# Interface edits in a minibinder against a formylmethanofuran dehydrogenase subunit E domain-containing protein

Target sequence: MHKELSHEEALFFLNRFHGHIGPYLVLGYRAGLIANRILGDDPFAKRAHTMTGSKTPISCFTDGVQLGSCCTLGKGNITVSDEGEPRVRFELADGSEGIEVCLTDEAKARIATAHDWDGADRLGRQMLTEPEEELFVINHTIPAPADS

Starting binder, 91 residues: GRTLLEIFRDYLEEIAGPDLARRGLTAEEVMEEYPVSFEALFGALEEEPDISRKELRRKTSFLAYQLGGDVDEELLARAVEAAVRRFEAER

Structure prediction before any mutation:
């Protein structure tokens, strides 16, 4: 049973791993939580593929995805393609269900307004608690099986 | 006169151009790839003319991070400082 962290606990966890708080990190973390809700919270049952590449700041989304979903480099259940996009696909390991989590155009535009470390930190903290539908677009990528 | 950003473009090419060229980049290409990030920094700097050197360097480090490491942070800082000094002189 995967216990949800309080916001204060989540910020400590994110900051301790990543070294600072920013909007891509937080949104990646929340994308992972979305996957846990839709696909289940078993840390061994999912795979993730992010499209962020490895260049900051967009690559920070991948750190968040790891921390939220438990799809991690160390377990070998996350991969990254060099597309430069803050977007992630999740799949159940048995291939039965998958989702894609993207950011809204509004969320992307808001990230672009962060002008310094303090502004990025402030925006990330705000986005941790904002309504999911204002930040994310979620699409199913493998239709759920028709159950009989 | 020129805007701070226009002055900065010349200094970025002068100071960081050789390093960028070794990576197959130009100052123009970098600035075109990240237009919002550059506009945000230099817009803020035009509104805050008495910014301390420490705070200028801190804002520059953020820009270097936002550029994904395409520009060496020290070279970027030198170009930003040079542009600010020139802009003040042209005012």
């Amino acid at each position: 049973m995967h216990k949800e962290l309080s916001h204060e606990e989540a910020l400590f966890f994110l900051n301790r791993f990543h070294g600072h708080i920013g909007p891509y990190l937080v949104l990646g973390y929340r994308a992972g939580l979305i996957a846990n809700r839709i696909l289940g919270d078993d840390p061994f049952a999912k795979r993730a593929h992010t499209m962020t590449g490895s260049k900051t700041p967009i690559s920070c989304f991948t750190d968040g995805v790891q921390l939220g979903s438990c799809c991690t480099l160390g377990k070998g259940n996350i991969t990254v393609s060099d597309e430069g996009e803050p977007r992630v696909r999740f799949e159940l390991a048995d291939g039965s269900e998958g989702i894609e989590v993207c950011l809204t155009d509004e969320a992307k535009a808001r990230i672009a307004t962060a002008h310094d470390w303090d502004g990025a930190d402030r925006l990330g903290r705000q986005m941790l608690t904002e309504p999911e539908e204002e930040l994310f677009v979620i699409n199913h990528t493998i239709p759920a099986p028709a159950d009989s | 006169g020129r805007t701070l950003l226009e002055i900065f473009r010349d200094y970025l090419e002068e100071i960081a151009g050789p390093d960028l060229a070794r990576r197959g980049l130009t100052a123009e290409e970098v600035m075109e790839e990240y237009p919002v990030s550059f506009e945000a920094l230099f817009g803020a700097l035009e509104e805050e003319p008495d910014i301390s050197r420490k705070e200028l360097r801190r804002k520059t480090s953020f820009l270097a991070y936002q550029l994904g490491g395409d520009v060496d942070e020290e070279l970027l800082a030198r170009a930003v400082e040079a542009a600010v000094r020139r802009f003040e002189a042209e005012r």

The site on the target had two main parts: a stretch from Ala112 to Ala120, and a patch formed by His20, Lys55, Thr56, Pro57 and Cys60. The starting binder met them mainly through helix 4, with Phe62 on the first and Tyr65 spanning both. Binder Arg58, Lys59 and Asp70 formed salt bridges with target Asp118, Asp116 and Lys55, respectively.

All structures were generated computationally, and all binding effects were predicted from them rather than measured. Each candidate carried edits to the baseline, the best binder up to that point.

## The aromatic face of helix 4

The Phe62Ile, Gln66Glu and Gly68Glu candidate was predicted to underperform the baseline by a wide margin. In the baseline, Phe62 lay against target Ala114, His115, Asp116, Trp117 and Ala120, Gln66 rested on target Pro57, and the backbone of loop residue Gly68 hydrogen-bonded to that of target Thr56. The candidate could not be placed reliably, so its contacts were unknown, and no single edit could be blamed.

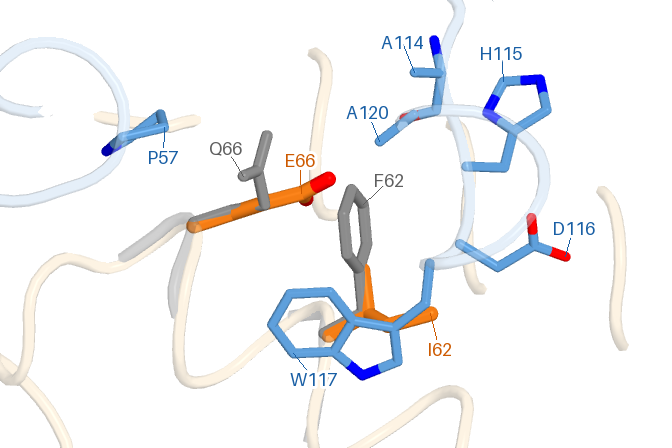
Phe62Ile and Gln66Glu laid onto the baseline pose, with old side chains gray, new ones orange, and target Pro57, Ala114 to Trp117 and Ala120 blue. The close-ups each come from a single predicted structure, whose polar contacts are dashed; the text follows the consensus of the predictions, so the two can differ.

With Phe62Asn alone, binding was expected to decrease. The small, polar asparagine still reached target Asp116 and Trp117 but lost Ala114, His115 and Ala120. This suggested that the broad phenyl ring mattered because it covered so much of this stretch.

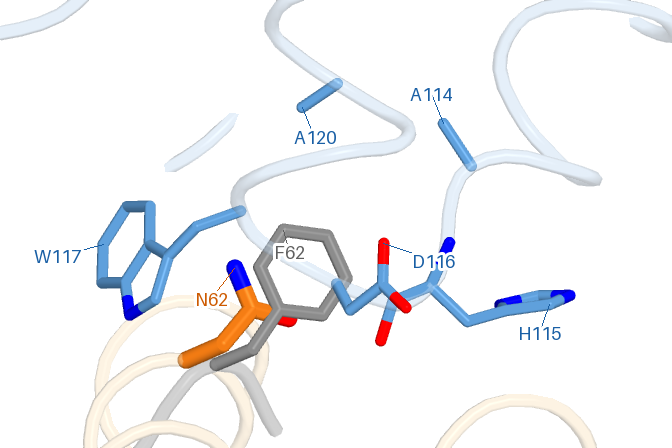
Phe62Asn beside target Ala114 to Trp117 and Ala120.

Predicted affinity following Tyr34Trp and Tyr65Phe turned out higher. At loop position 34, the larger tryptophan lay against target Lys55, which tyrosine had only grazed. Phe65 gave up the hydrogen bond to target His20 but kept the packing against His20, Thr56, Pro57, Cys60 and Trp117 and a backbone hydrogen bond with Thr56. The hydroxyl thus seemed dispensable, although either edit could have supplied the gain. Both were carried forward.

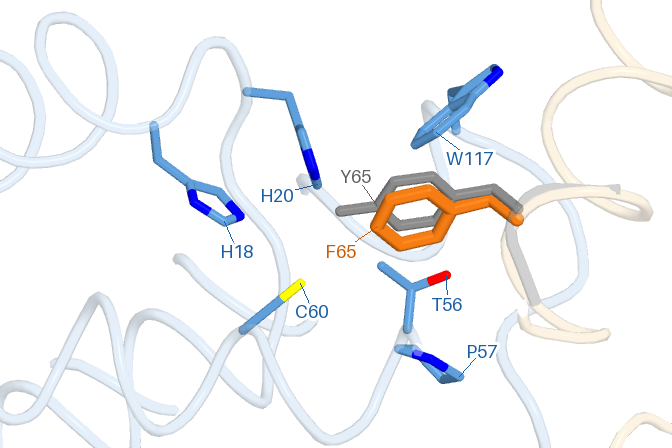
Tyr65Phe among target His20, Thr56, Pro57, Cys60 and Trp117.

In the presence of Phe62Thr and Gln66Trp, modelled binding appeared greatly diminished. No dependable arrangement of the complex emerged. Losing the ring at 62 probably contributed, as it had with asparagine, while a bulky indole at 66 may have fitted poorly beside target Pro57.

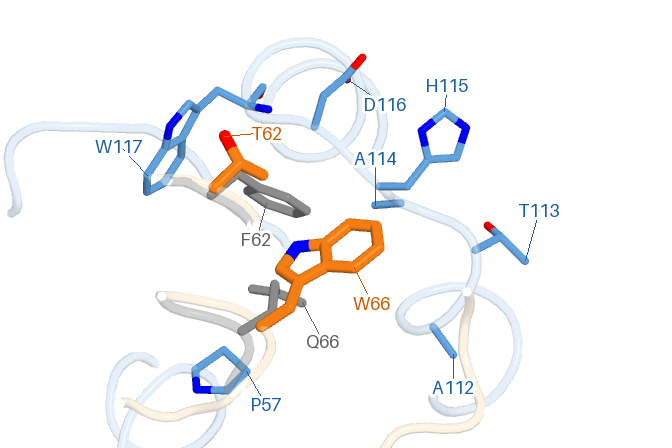
Phe62Thr and Gln66Trp laid onto the baseline pose, near target Pro57 and Ala112 to Trp117.

## Helix 4 along target Trp117 and Thr56

The Arg58Lys and Phe65Tyr candidate was predicted to bind less well than the baseline. Lys58 kept a backbone hydrogen bond with target Trp117 but lost arginine's packing against that residue and its salt bridge to target Asp118. Tyr65 regained the hydrogen bond to target His20 while losing contact with Pro57. The restored bond evidently did not make up for the other changes.

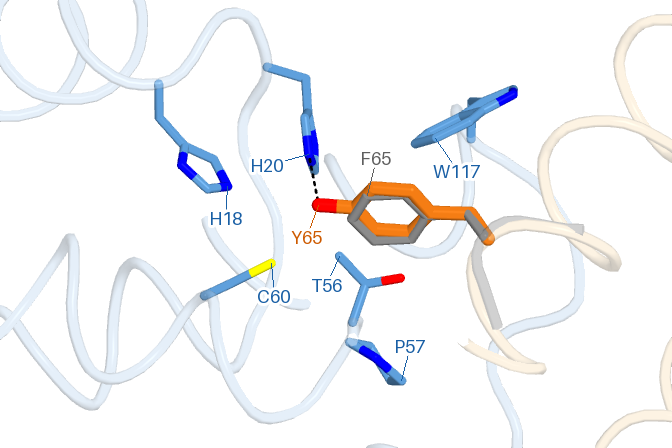
Phe65Tyr with target His20, Thr56, Pro57, Cys60 and Trp117.

Once Lys59Gln and Ser61Met were introduced, binding was expected to fall sharply. Neutral Gln59 lost the salt bridge to target Asp116 and found no lasting replacement. Met61 only brushed target Trp117, to which the small serine had hydrogen-bonded. Two polar links flanking binder Phe62 had gone together, and their shares of the loss could not be separated.

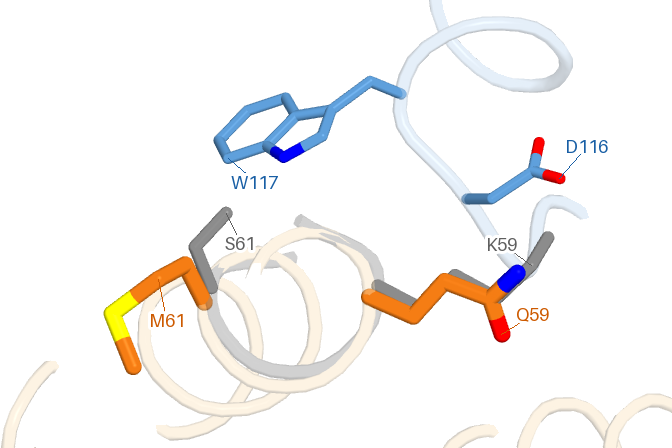
Lys59Gln and Ser61Met opposite target Asp116 and Trp117.

Computed affinity following Arg58Asn, Phe65Thr and Gly68Glu was far lower, and the binder's position on the target was uncertain. The edits removed the charge that paired with target Asp118, the ring that spanned both parts of the site, and the glycine beside target Thr56. Glycine allows close backbone approach, which glutamate might have obstructed, but that edit was not isolated.

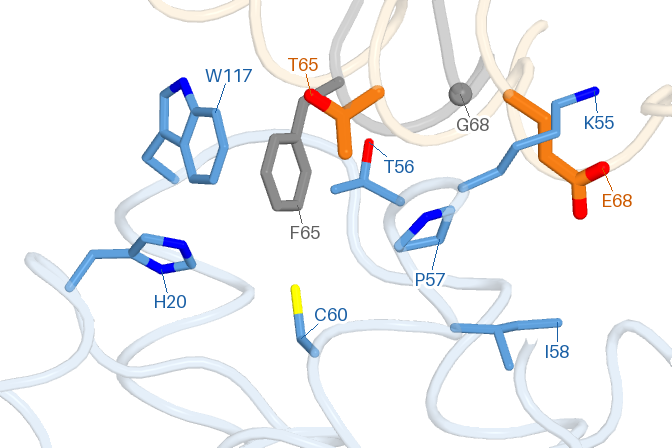
Phe65Thr and Gly68Glu near target His20, Lys55 to Ile58, Cys60 and Trp117.

With Leu67Gln, at the end of helix 4, predicted binding appeared diminished. Both side chains made only glancing contact with target Lys55 and Thr56, and binder Ser37 even gained a hydrogen bond between its backbone and that of target Ala112. The contacts did not explain the decline.

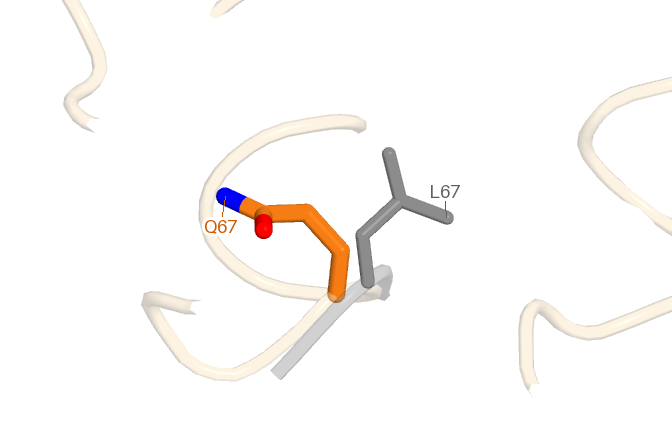
Leu67Gln, with no target residue close enough to be drawn.

## Helices 3 and 4 around target His115 to Asp118

The Leu41Phe candidate was predicted to outperform the baseline. From helix 3, leucine had scarcely reached target His115, whereas phenylalanine settled against it. The longer, flat side chain plausibly offered the histidine ring a better packing surface. Phe41 joined the baseline.

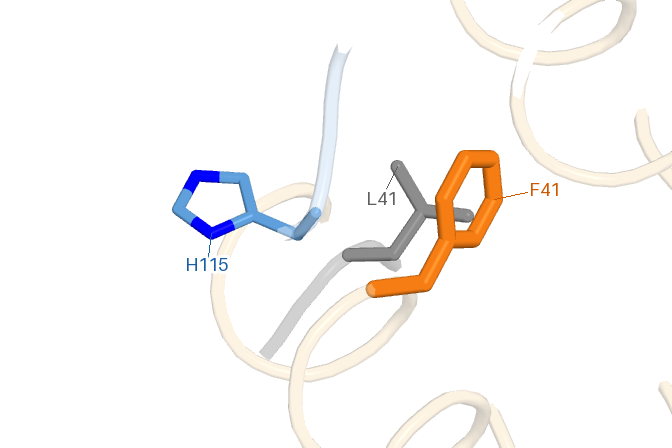
Leu41Phe next to target His115.

With Trp34Tyr, Phe65Tyr and Phe87Tyr, binding was expected to stay about level. Trp34 had no persistent target contact in this baseline, while Tyr34 hydrogen-bonded to target Lys55. Tyr65 added its bond to target His20, and position 87 in helix 5 stayed out of the interface. Binder Phe41 lost its packing against target His115, so gains and losses may have cancelled. The edits were not kept.

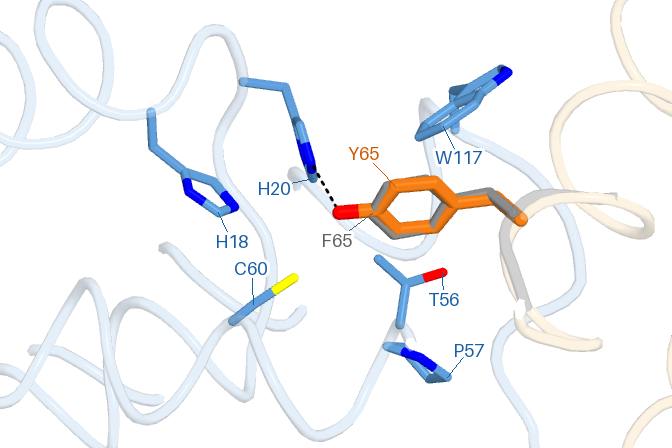
Phe65Tyr facing target His20, Thr56, Pro57, Cys60 and Trp117.

Modelled affinity after Phe62Lys, Phe65Gln and Gly68Asp turned out much lower. No trustworthy pose was obtained. Flexible polar side chains had replaced both rings that lay against target Trp117, probably removing much of the nonpolar packing, and aspartate may also have disturbed the loop's backbone bond to target Thr56.

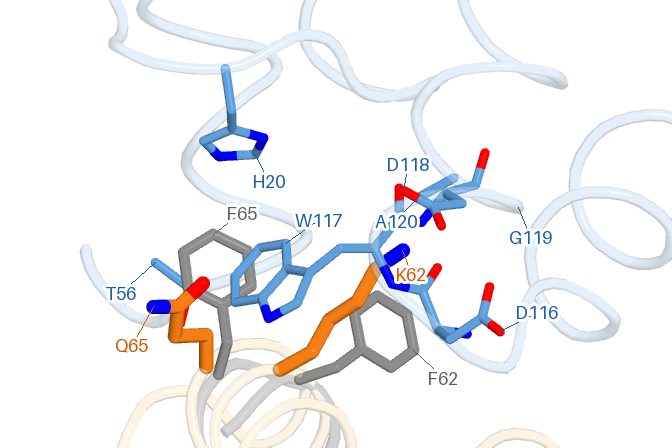
Phe65Gln and Phe62Lys laid onto the baseline pose, with target His20, Thr56 and Asp116 to Ala120.

In the presence of Arg58Lys alone, predicted binding appeared essentially unaffected. Lysine retained both the packing and the backbone hydrogen bond with target Trp117, losing only the salt bridge to Asp118. That bridge therefore seemed to add little, which pointed tentatively to Phe65Tyr as the costly edit when the two were paired on an earlier baseline. The baseline was unchanged.

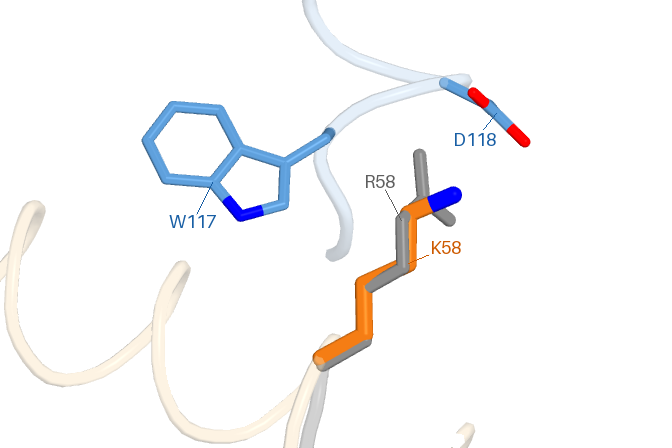
Arg58Lys beside target Trp117 and Asp118.

The Ala44Met candidate was predicted to underperform the baseline. Methionine in helix 3 kept alanine's contact with target His115 and extended to Asp116, while binder Ala40 also came to rest against target His115. These added contacts did not account for the result, although a long, flexible side chain may have been costly to fit where a methyl group sufficed.

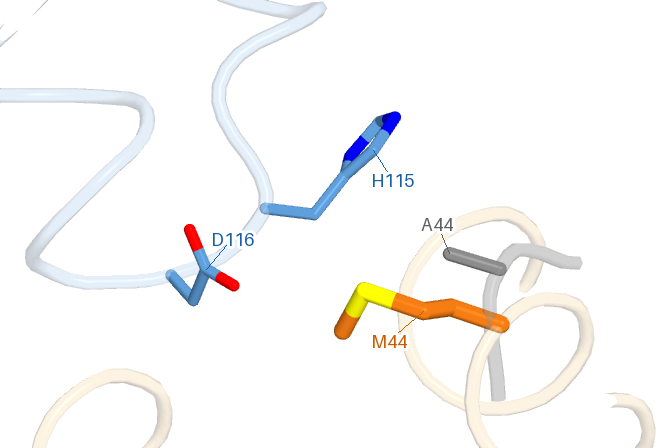
Ala44Met against target His115 and Asp116.

## The rim near target Ala112, Pro57 and Lys55

Once Trp34Tyr, Val36Asp and Arg58Lys were combined, binding was expected to increase. Tyr34 gained a hydrogen bond to target Lys55, and Asp36 in helix 3 sat against target Ala112, which valine had only skimmed. Lys58 held on to target Trp117 without the Asp118 bridge, and binder Phe41 lost its packing against target His115. The edits at 34 and 58 had each appeared in a neutral candidate, making Asp36 a plausible contributor, but it was never tested alone. All three were carried forward.

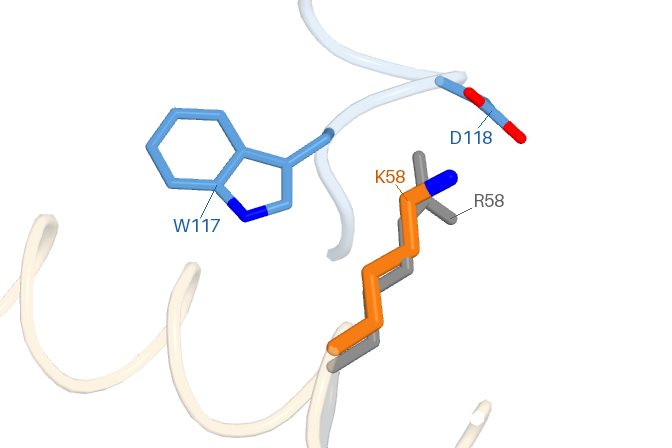
Arg58Lys with target Trp117 and Asp118.

Predicted affinity following Ala40Tyr and Lys59His was lower. In helix 3, alanine's light contact with target Ala112 to His115 gave way to tyrosine packing against Ala112 and Thr113. His59 still touched target Asp116, but the shorter, mostly uncharged side chain formed no salt bridge. As with Lys59Gln, the lost charge pair was a reasonable but unisolated explanation.

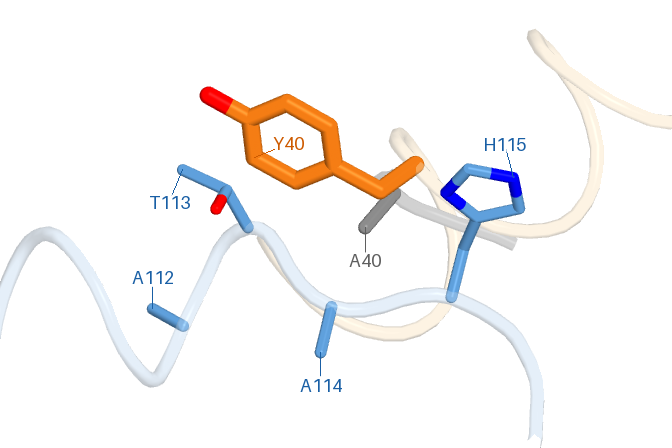
Ala40Tyr alongside target Ala112 to His115.

With Ala44His and Gln66Phe, computed binding appeared severely diminished. Position 44 still lay against target His115 and position 66 against target Pro57, so the contacts offered no clear cause. Both edits added bulky rings, and crowding would be consistent with the earlier candidates containing Met44 or Trp66.

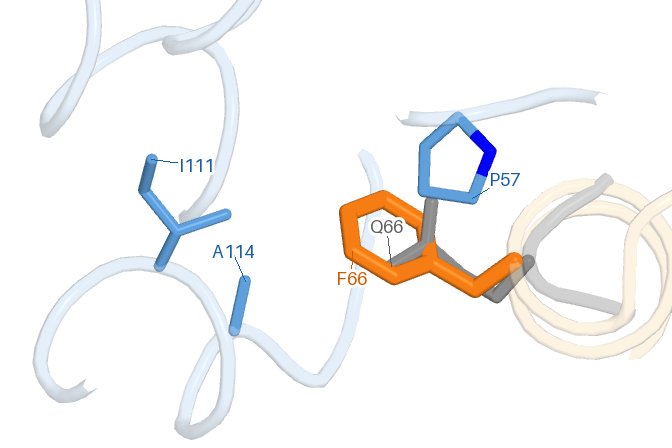
Gln66Phe near target Pro57, Ile111 and Ala114.

The Phe65Tyr and Asp70Asn candidate was predicted to fall short of the baseline. Tyr65 kept the ring's contacts and added the hydrogen bond to target His20. In the loop after helix 4, neutral Asn70 reduced the salt bridge with target Lys55 to a hydrogen bond, and binder Tyr34 lost its own bond to that lysine. A looser hold on Lys55, the added hydroxyl, or both may have been responsible.

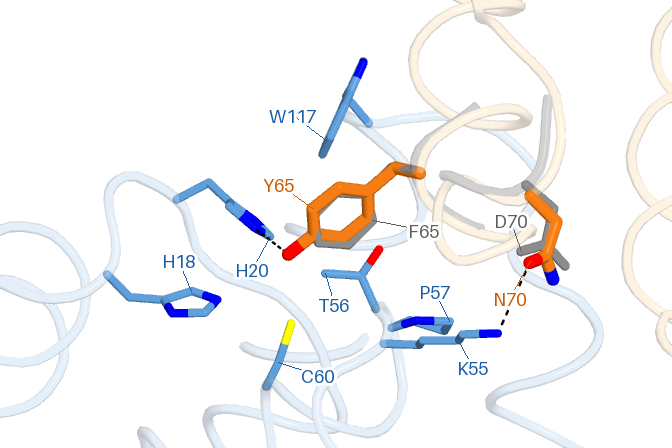
Phe65Tyr and Asp70Asn with target His20, Lys55 to Pro57, Cys60 and Trp117.

## The interface as a whole

The best design overall differed from the start by Val36Asp, Leu41Phe, Arg58Lys and Tyr65Phe, position 34 having returned to tyrosine. It was predicted to bind far better than the starting binder, and its interface was modelled with confidence.

Final binder: GRTLLEIFRDYLEEIAGPDLARRGLTAEEVMEEYPDSFEAFFGALEEEPDISRKELRKKTSFLAFQLGGDVDEELLARAVEAAVRRFEAER

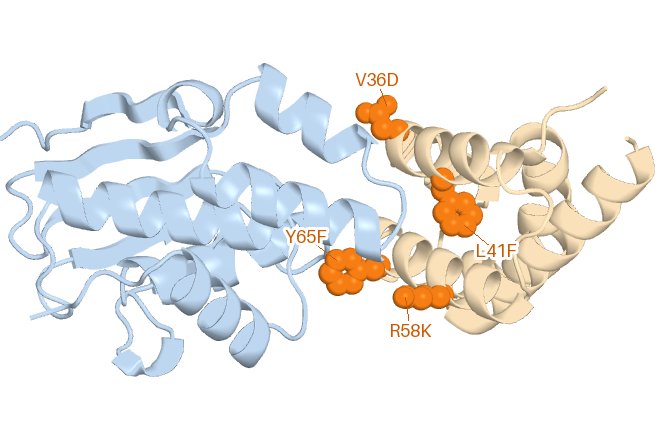
The final complex, with the target pale blue, the binder pale orange and side chains that differ from the start as orange spheres.

The predictions favored a binder built around two aromatic rings: Phe62 across target Ala114 to Trp117 and Ala120, and Phe65 between target Trp117 and the His20 patch. Tyrosine at 65 showed no advantage despite its extra hydrogen bond. Around this core, the preferred designs kept a positive Lys59 for target Asp116, a small polar Ser61 for target Trp117, Gly68 for the backbone of target Thr56, and an acidic Asp70 for target Lys55, although these were only edited in combination. Position 58 accepted arginine or lysine.

At the rim, the predictions favored phenylalanine over leucine at 41, though its contact with target His115 did not persist, along with a small residue at 44 and the combination containing Tyr34 and Asp36. They argued against replacing the core rings with small or polar side chains, neutralizing 59 or 70, adding bulk at 44 or 66, placing an acid at 68, and exchanging Leu67 for glutamine. Of these cautions, only those at 44, 62 and 67 rested on single edits.